# Side-chain swaps in a minibinder against a Pedobacter GIY-YIG nuclease family protein

The target was a GIY-YIG nuclease family protein from Pedobacter, possibly a single domain of it. Its site combined a helical face bearing aromatic and polar side chains with neighbouring loops carrying aliphatic and charged ones. All structures and binding effects described here were predicted by computation, not measured.

Target sequence: MFDVLNKYKQNGHFFLTPGDELSKVCNAPEKQPGVFLAYALKNGRIELVFIGGTGEIDKRRLLAIQNTGIGGLKDELLNGLEFTDTPRKISWPAQMEKEHIEALDIYWYVTYNEKHSDNPEKIENTLFEIHFGLFQRIPRWNLDL

Starting binder, 68 residues: HIVNKKEREYSKEYLEIYKQGKLDEAEKIILEKSKTDKEHSKFNLMLFKVLQKNPVAHKLALKQFIAQ

At the start, M46 and V50 on the binder's third helix rested against target L143, with M46 also reaching L145. Binder K53 and N54 made polar contacts, and the fourth helix lay across target F128, F132 and I138. Each mutant was made from, and compared with, the running best, initially this design.

1. A61M with K63Y was predicted to diminish binding greatly. In the binder's fourth helix, A61 had only grazed target I138 and L143, while K63 had lain against F132. The mutant could not be placed reliably on the target, so the new contacts were unknown, and both swaps were dropped.

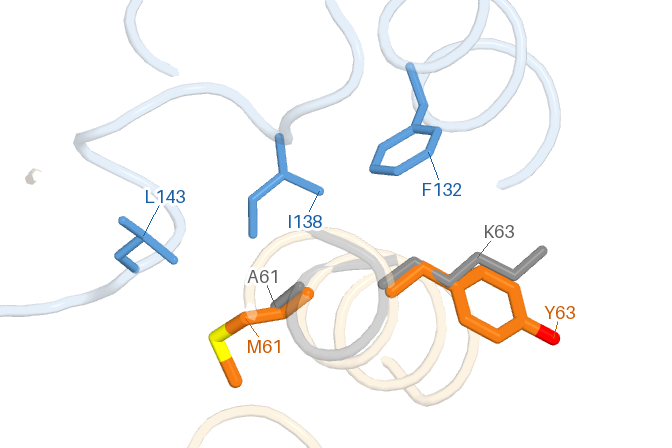
Binder swaps A61M and K63Y beside target F132, I138 and L143, with old side chains gray, new ones orange and target residues blue. In every panel, a dashed line is a polar contact in that particular model; only those that persist from model to model count as bonds in the text.

2. With A61I and Q64Y, predicted affinity decreased sharply. Binder Q64 had leaned on target R137 and hydrogen-bonded to the backbone of I138. No dependable complex emerged; tyrosine may have failed to replace the amide's bond, or branched isoleucine may have fitted poorly.

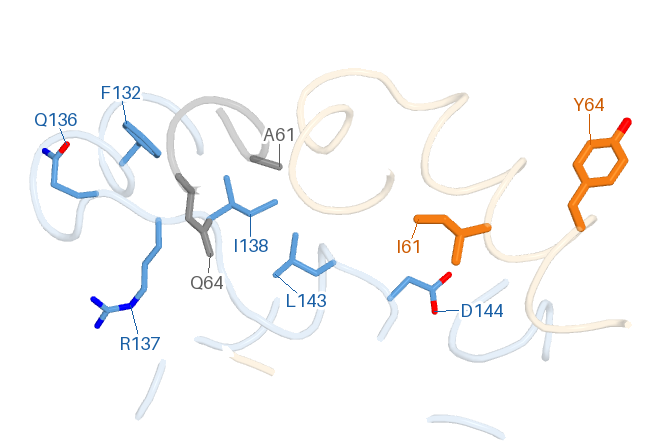
A61I and Q64Y, overlaid on the earlier pose, near target R137, I138 and L143.

3. V50T and A61M caused a large decrease in predicted affinity. Threonine introduced a hydroxyl where binder V50 had met target L143, plausibly a poor match for that nonpolar surface. The mutant's placement was uncertain, however, and A61M could also have contributed. The starting design remained the running best.

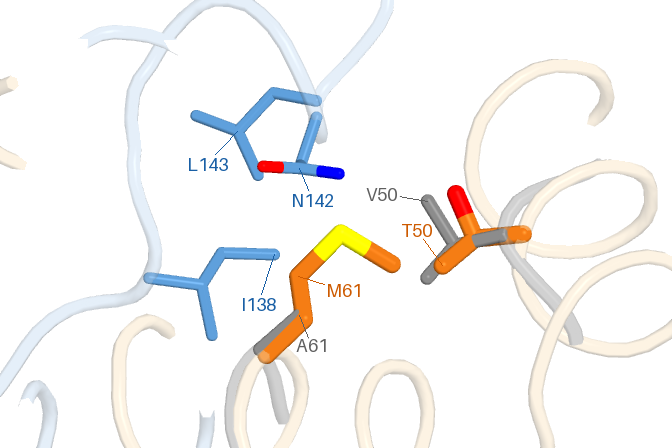
V50T and A61M with target I138, N142 and L143.

4. H1M with A61L was predicted to boost binding greatly. Binder L61 settled against target I138 and L143, which alanine had scarcely reached. At the binder's N-terminus, M1 also met L143, whereas histidine had made no lasting contact. Fuller burial of this hydrophobic patch probably outweighed the loss of binder K63's contact with target F132, although neither swap was tested alone. This mutant became the running best.

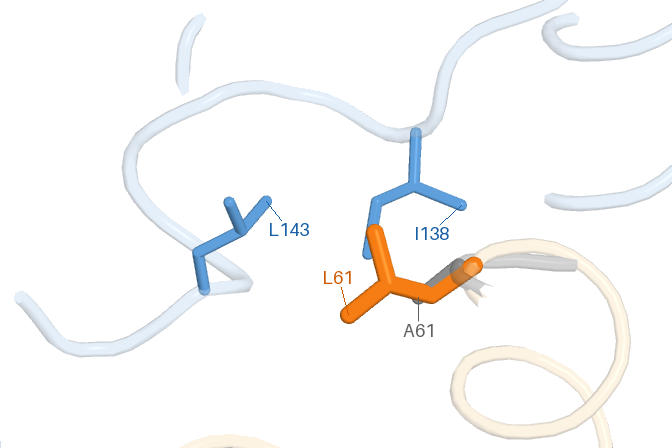
A61L beside target I138 and L143.

5. N54I and L61V decreased predicted affinity steeply. Binder N54, in the loop between the third and fourth helices, had hydrogen-bonded to target E124 and N125 and touched F128. No reliable complex was obtained, but an isoleucine side chain cannot form those bonds, and valine has less reach than leucine toward target I138 and L143.

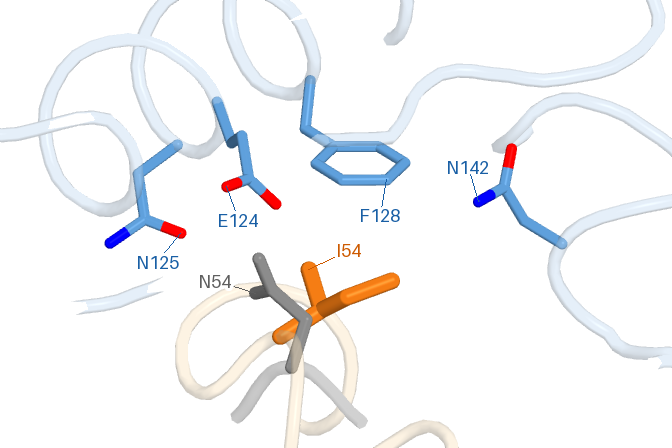
N54I among target E124, N125, F128 and N142.

6. The pair V50I and Q64N was predicted to diminish binding strongly. Both swaps were conservative, yet the binder found no well-defined position. The shorter amide may have fallen short of the target's I138 backbone, or isoleucine may have crowded target L143.

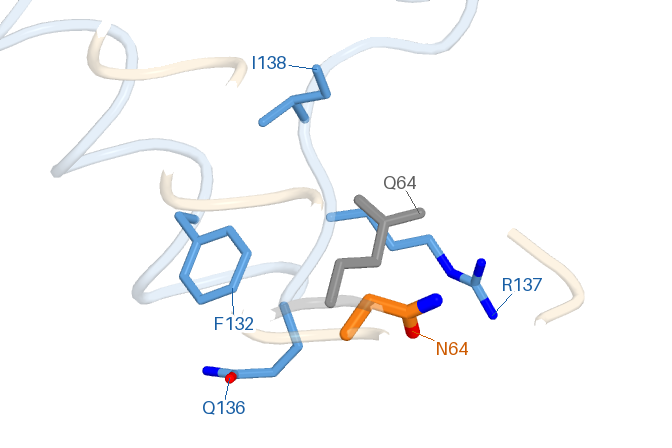
Q64N, overlaid on the earlier pose, near target F132, R137 and I138.

7. For A57V with L60F, predicted affinity decreased greatly. In the fourth helix, V57 kept alanine's contact with target F128 and added N142, while F60 met the same target residues as leucine: F128, E129, F132 and I138. Binder V56 gained target E121, but M1 left target L143, K49 lost a salt bridge to target D85, and N54 lost its bond to target N125. Extra central bulk apparently disturbed contacts elsewhere.

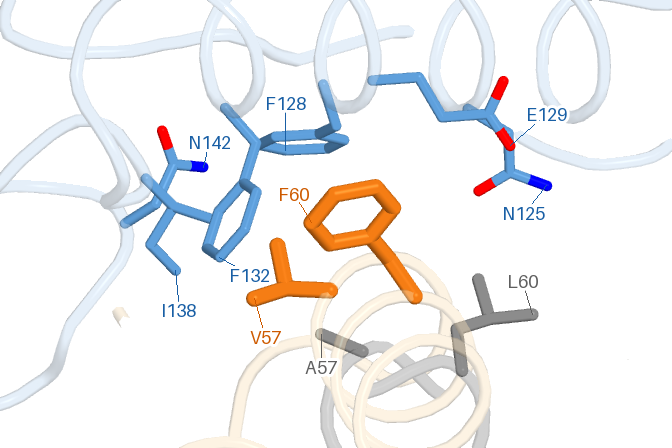
A57V and L60F near target F128, F132, I138 and N142, with the old binder overlaid on the new pose.

8. V50W and N54M were predicted to diminish binding severely, and no trustworthy arrangement resulted. Methionine lacks the amide that had bonded to target E124 and N125, and tryptophan may have been too large for valine's place against target L143.

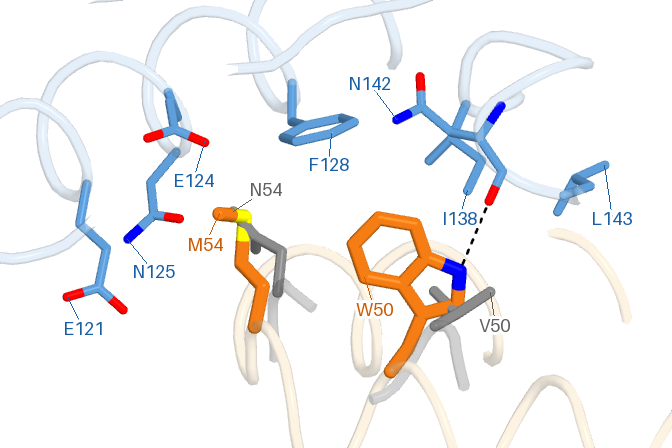
V50W and N54M with target E124, N125, F128 and L143.

9. Combining A57M with L60F sharply decreased predicted affinity. Binder M57 reached beyond target F128 to I138 and N142, while F60 exchanged target I138 for N125. The binder shifted, losing M1's contact with target L143 and the salt bridges from K49 and K53 to target D85 and E82, respectively. As in mutant 7, enlarging both positions seemed to compromise the wider fit.

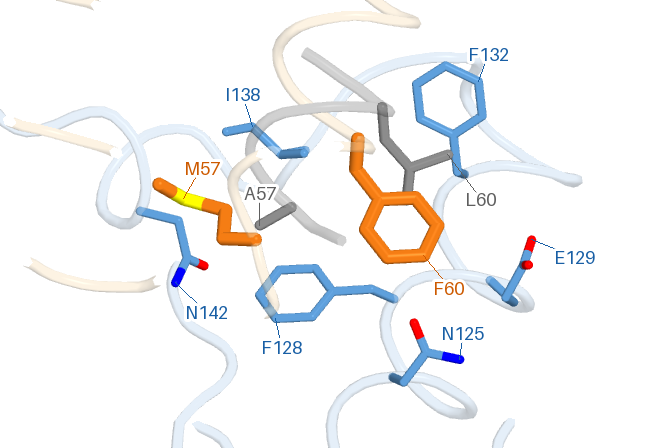
A57M and L60F beside target N125, F128, I138 and N142.

10. L61W with Q64E was predicted to diminish binding greatly. The bound geometry was unresolved. Tryptophan may have overfilled the space by target I138 and L143, and glutamate, despite the nearby positive charge of target R137, cannot donate a side-chain hydrogen bond as glutamine can.

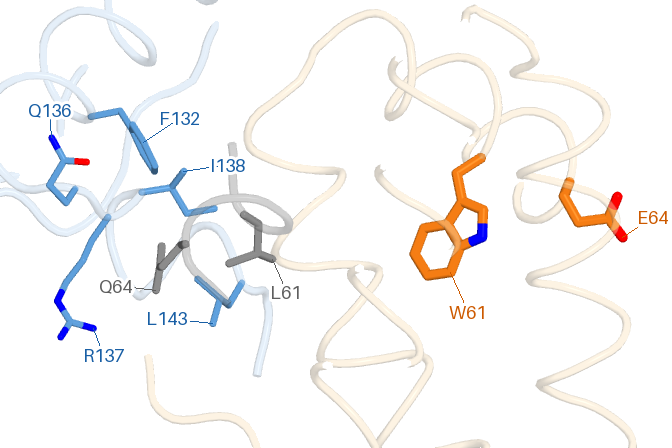
L61W and Q64E, overlaid on the earlier pose, near target R137, I138 and L143.

11. L61V with Q64E gave a large decrease in predicted affinity, again without a credible complex. Because Q64E fared badly beside both a larger and a smaller residue 61, it was a plausible shared cause, though losing leucine could equally explain both results.

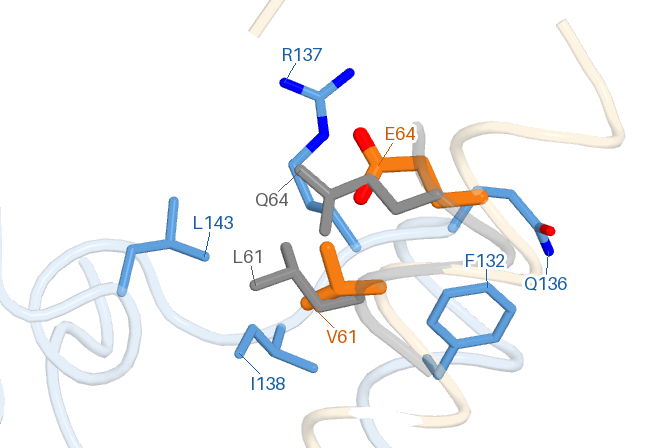
L61V and Q64E with target R137, I138 and L143.

12. After M1F and K53N, predicted affinity decreased steeply. Binder K53, on the third helix, had formed salt bridges with target E82 and D144 and bonded to the L81 backbone, despite the like charge of R88 nearby. Short, neutral asparagine probably could not sustain this network. With the mutant's placement uncertain, the effect of phenylalanine on the contact with target L143 was unknown.

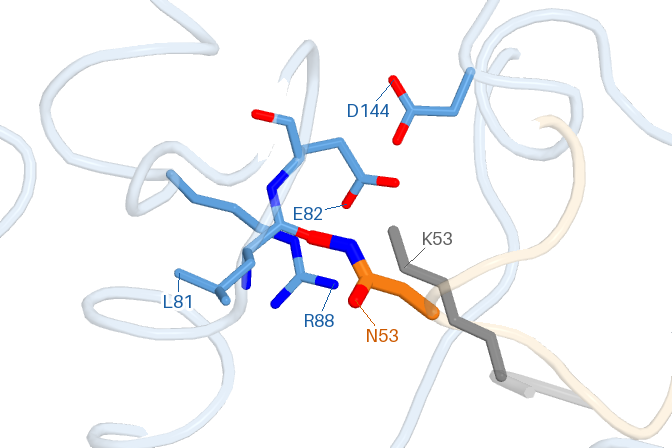
K53N among target L81, E82, R88 and D144.

13. P55A and L61F were predicted to diminish binding strongly. At the start of the fourth helix, alanine gave up proline's glancing contact with target E121. Binder F61 retained target I138 and L143 and added N142, so the contacts did not explain the decline. Mutant 4 remained the running best.

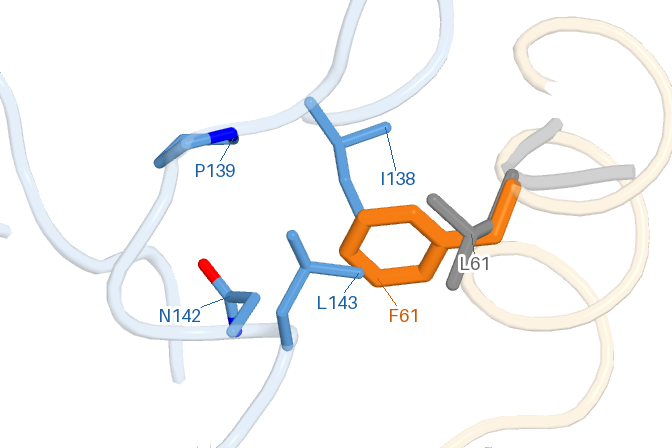
L61F beside target I138, P139, N142 and L143.

14. With P55A and V56L, predicted affinity increased. Binder A55 made no persistent contact, and L56 lay against target N125 and E129, as valine had. Binder K49 lost its salt bridge to target D85, and L60 its contact with target E129. These changes did not account for the gain, but leucine may have covered the surface better or stabilized the helix, which generally favors it over valine. Both swaps were carried forward in the new running best.

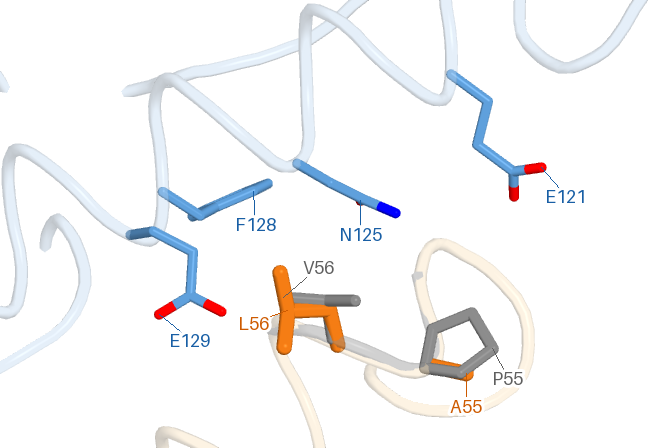
P55A and V56L near target E121, N125, F128 and E129.

15. K42E with L56V was predicted to diminish binding greatly. Binder residue 42, on the third helix, had no stable target contact in either form. V56 still met target N125 and E129, and L60 regained E129. The result was consistent with a preference for leucine at 56, although the charge reversal may also have mattered at a distance, given the site's many acidic residues.

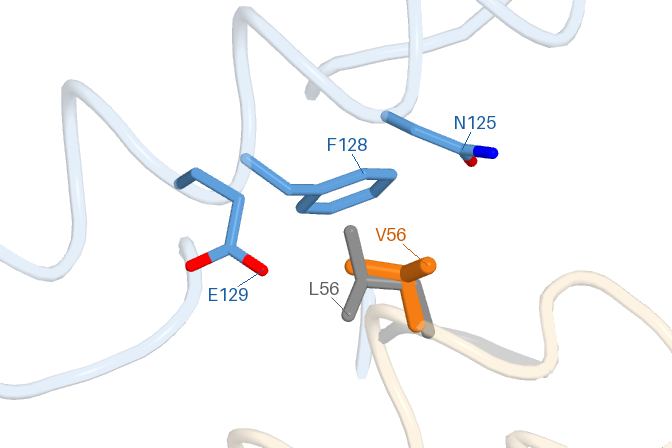
L56V with target N125, F128 and E129.

16. K49Y and Q64Y sharply decreased predicted affinity. Binder K49 had only brushed target T84, D85 and D144, whereas Q64 had contacted F132 and R137 and bonded to the I138 backbone. As in mutant 2, which shared Q64Y, no reliable complex emerged, making the loss of glutamine the likelier cause.

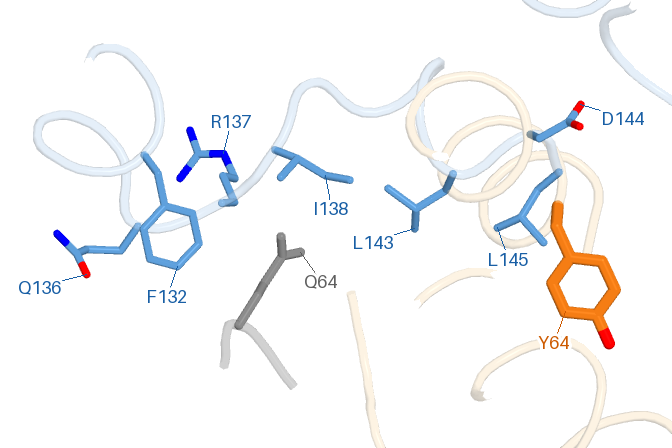
Q64Y, overlaid on the earlier pose, near target F132, R137 and I138.

17. K53E with L56F was predicted to diminish binding severely, and the binder's position was left undetermined. Glutamate would probably repel target E82 and D144, lysine's former partners, while phenylalanine may have fitted poorly against target N125 and E129. Neither swap was kept.

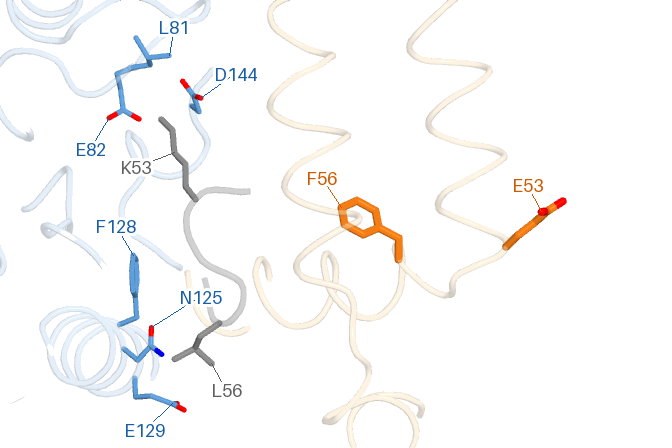
K53E and L56F, overlaid on the earlier pose, near target E82, N125, E129 and D144.

The best design overall was mutant 14, carrying H1M, P55A, V56L and A61L. Its predicted affinity was far higher than that of the start, and its interface was modelled with confidence.

Final binder sequence: MIVNKKEREYSKEYLEIYKQGKLDEAEKIILEKSKTDKEHSKFNLMLFKVLQKNALAHKLLLKQFIAQ

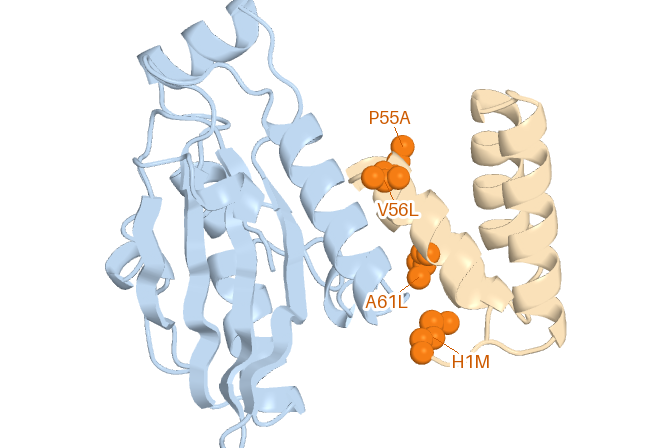
The whole final complex, with the target pale blue, the binder pale orange and side chains differing from the start as orange spheres.

The predictions favored a binder that covered target I138, L143 and L145 with nonpolar, nonaromatic side chains, supplied by M1, M46, V50 and L61. Along the target helix spanning N125 to F132, they favored leucines at binder positions 56 and 60 with a small alanine at 57. Three polar binder residues completed the interface: positive K53 paired with target E82 and D144, the N54 amide bonded to E124 and N125, and the longer Q64 amide reached the I138 backbone. The predictions disfavored every mutant that replaced one of these three, altered V50, enlarged 57 and 60 together, or introduced anything but leucine at 61. Every mutant with a new aromatic residue also fared worse. Because swaps always came in pairs, these preferences at individual positions remained inferences.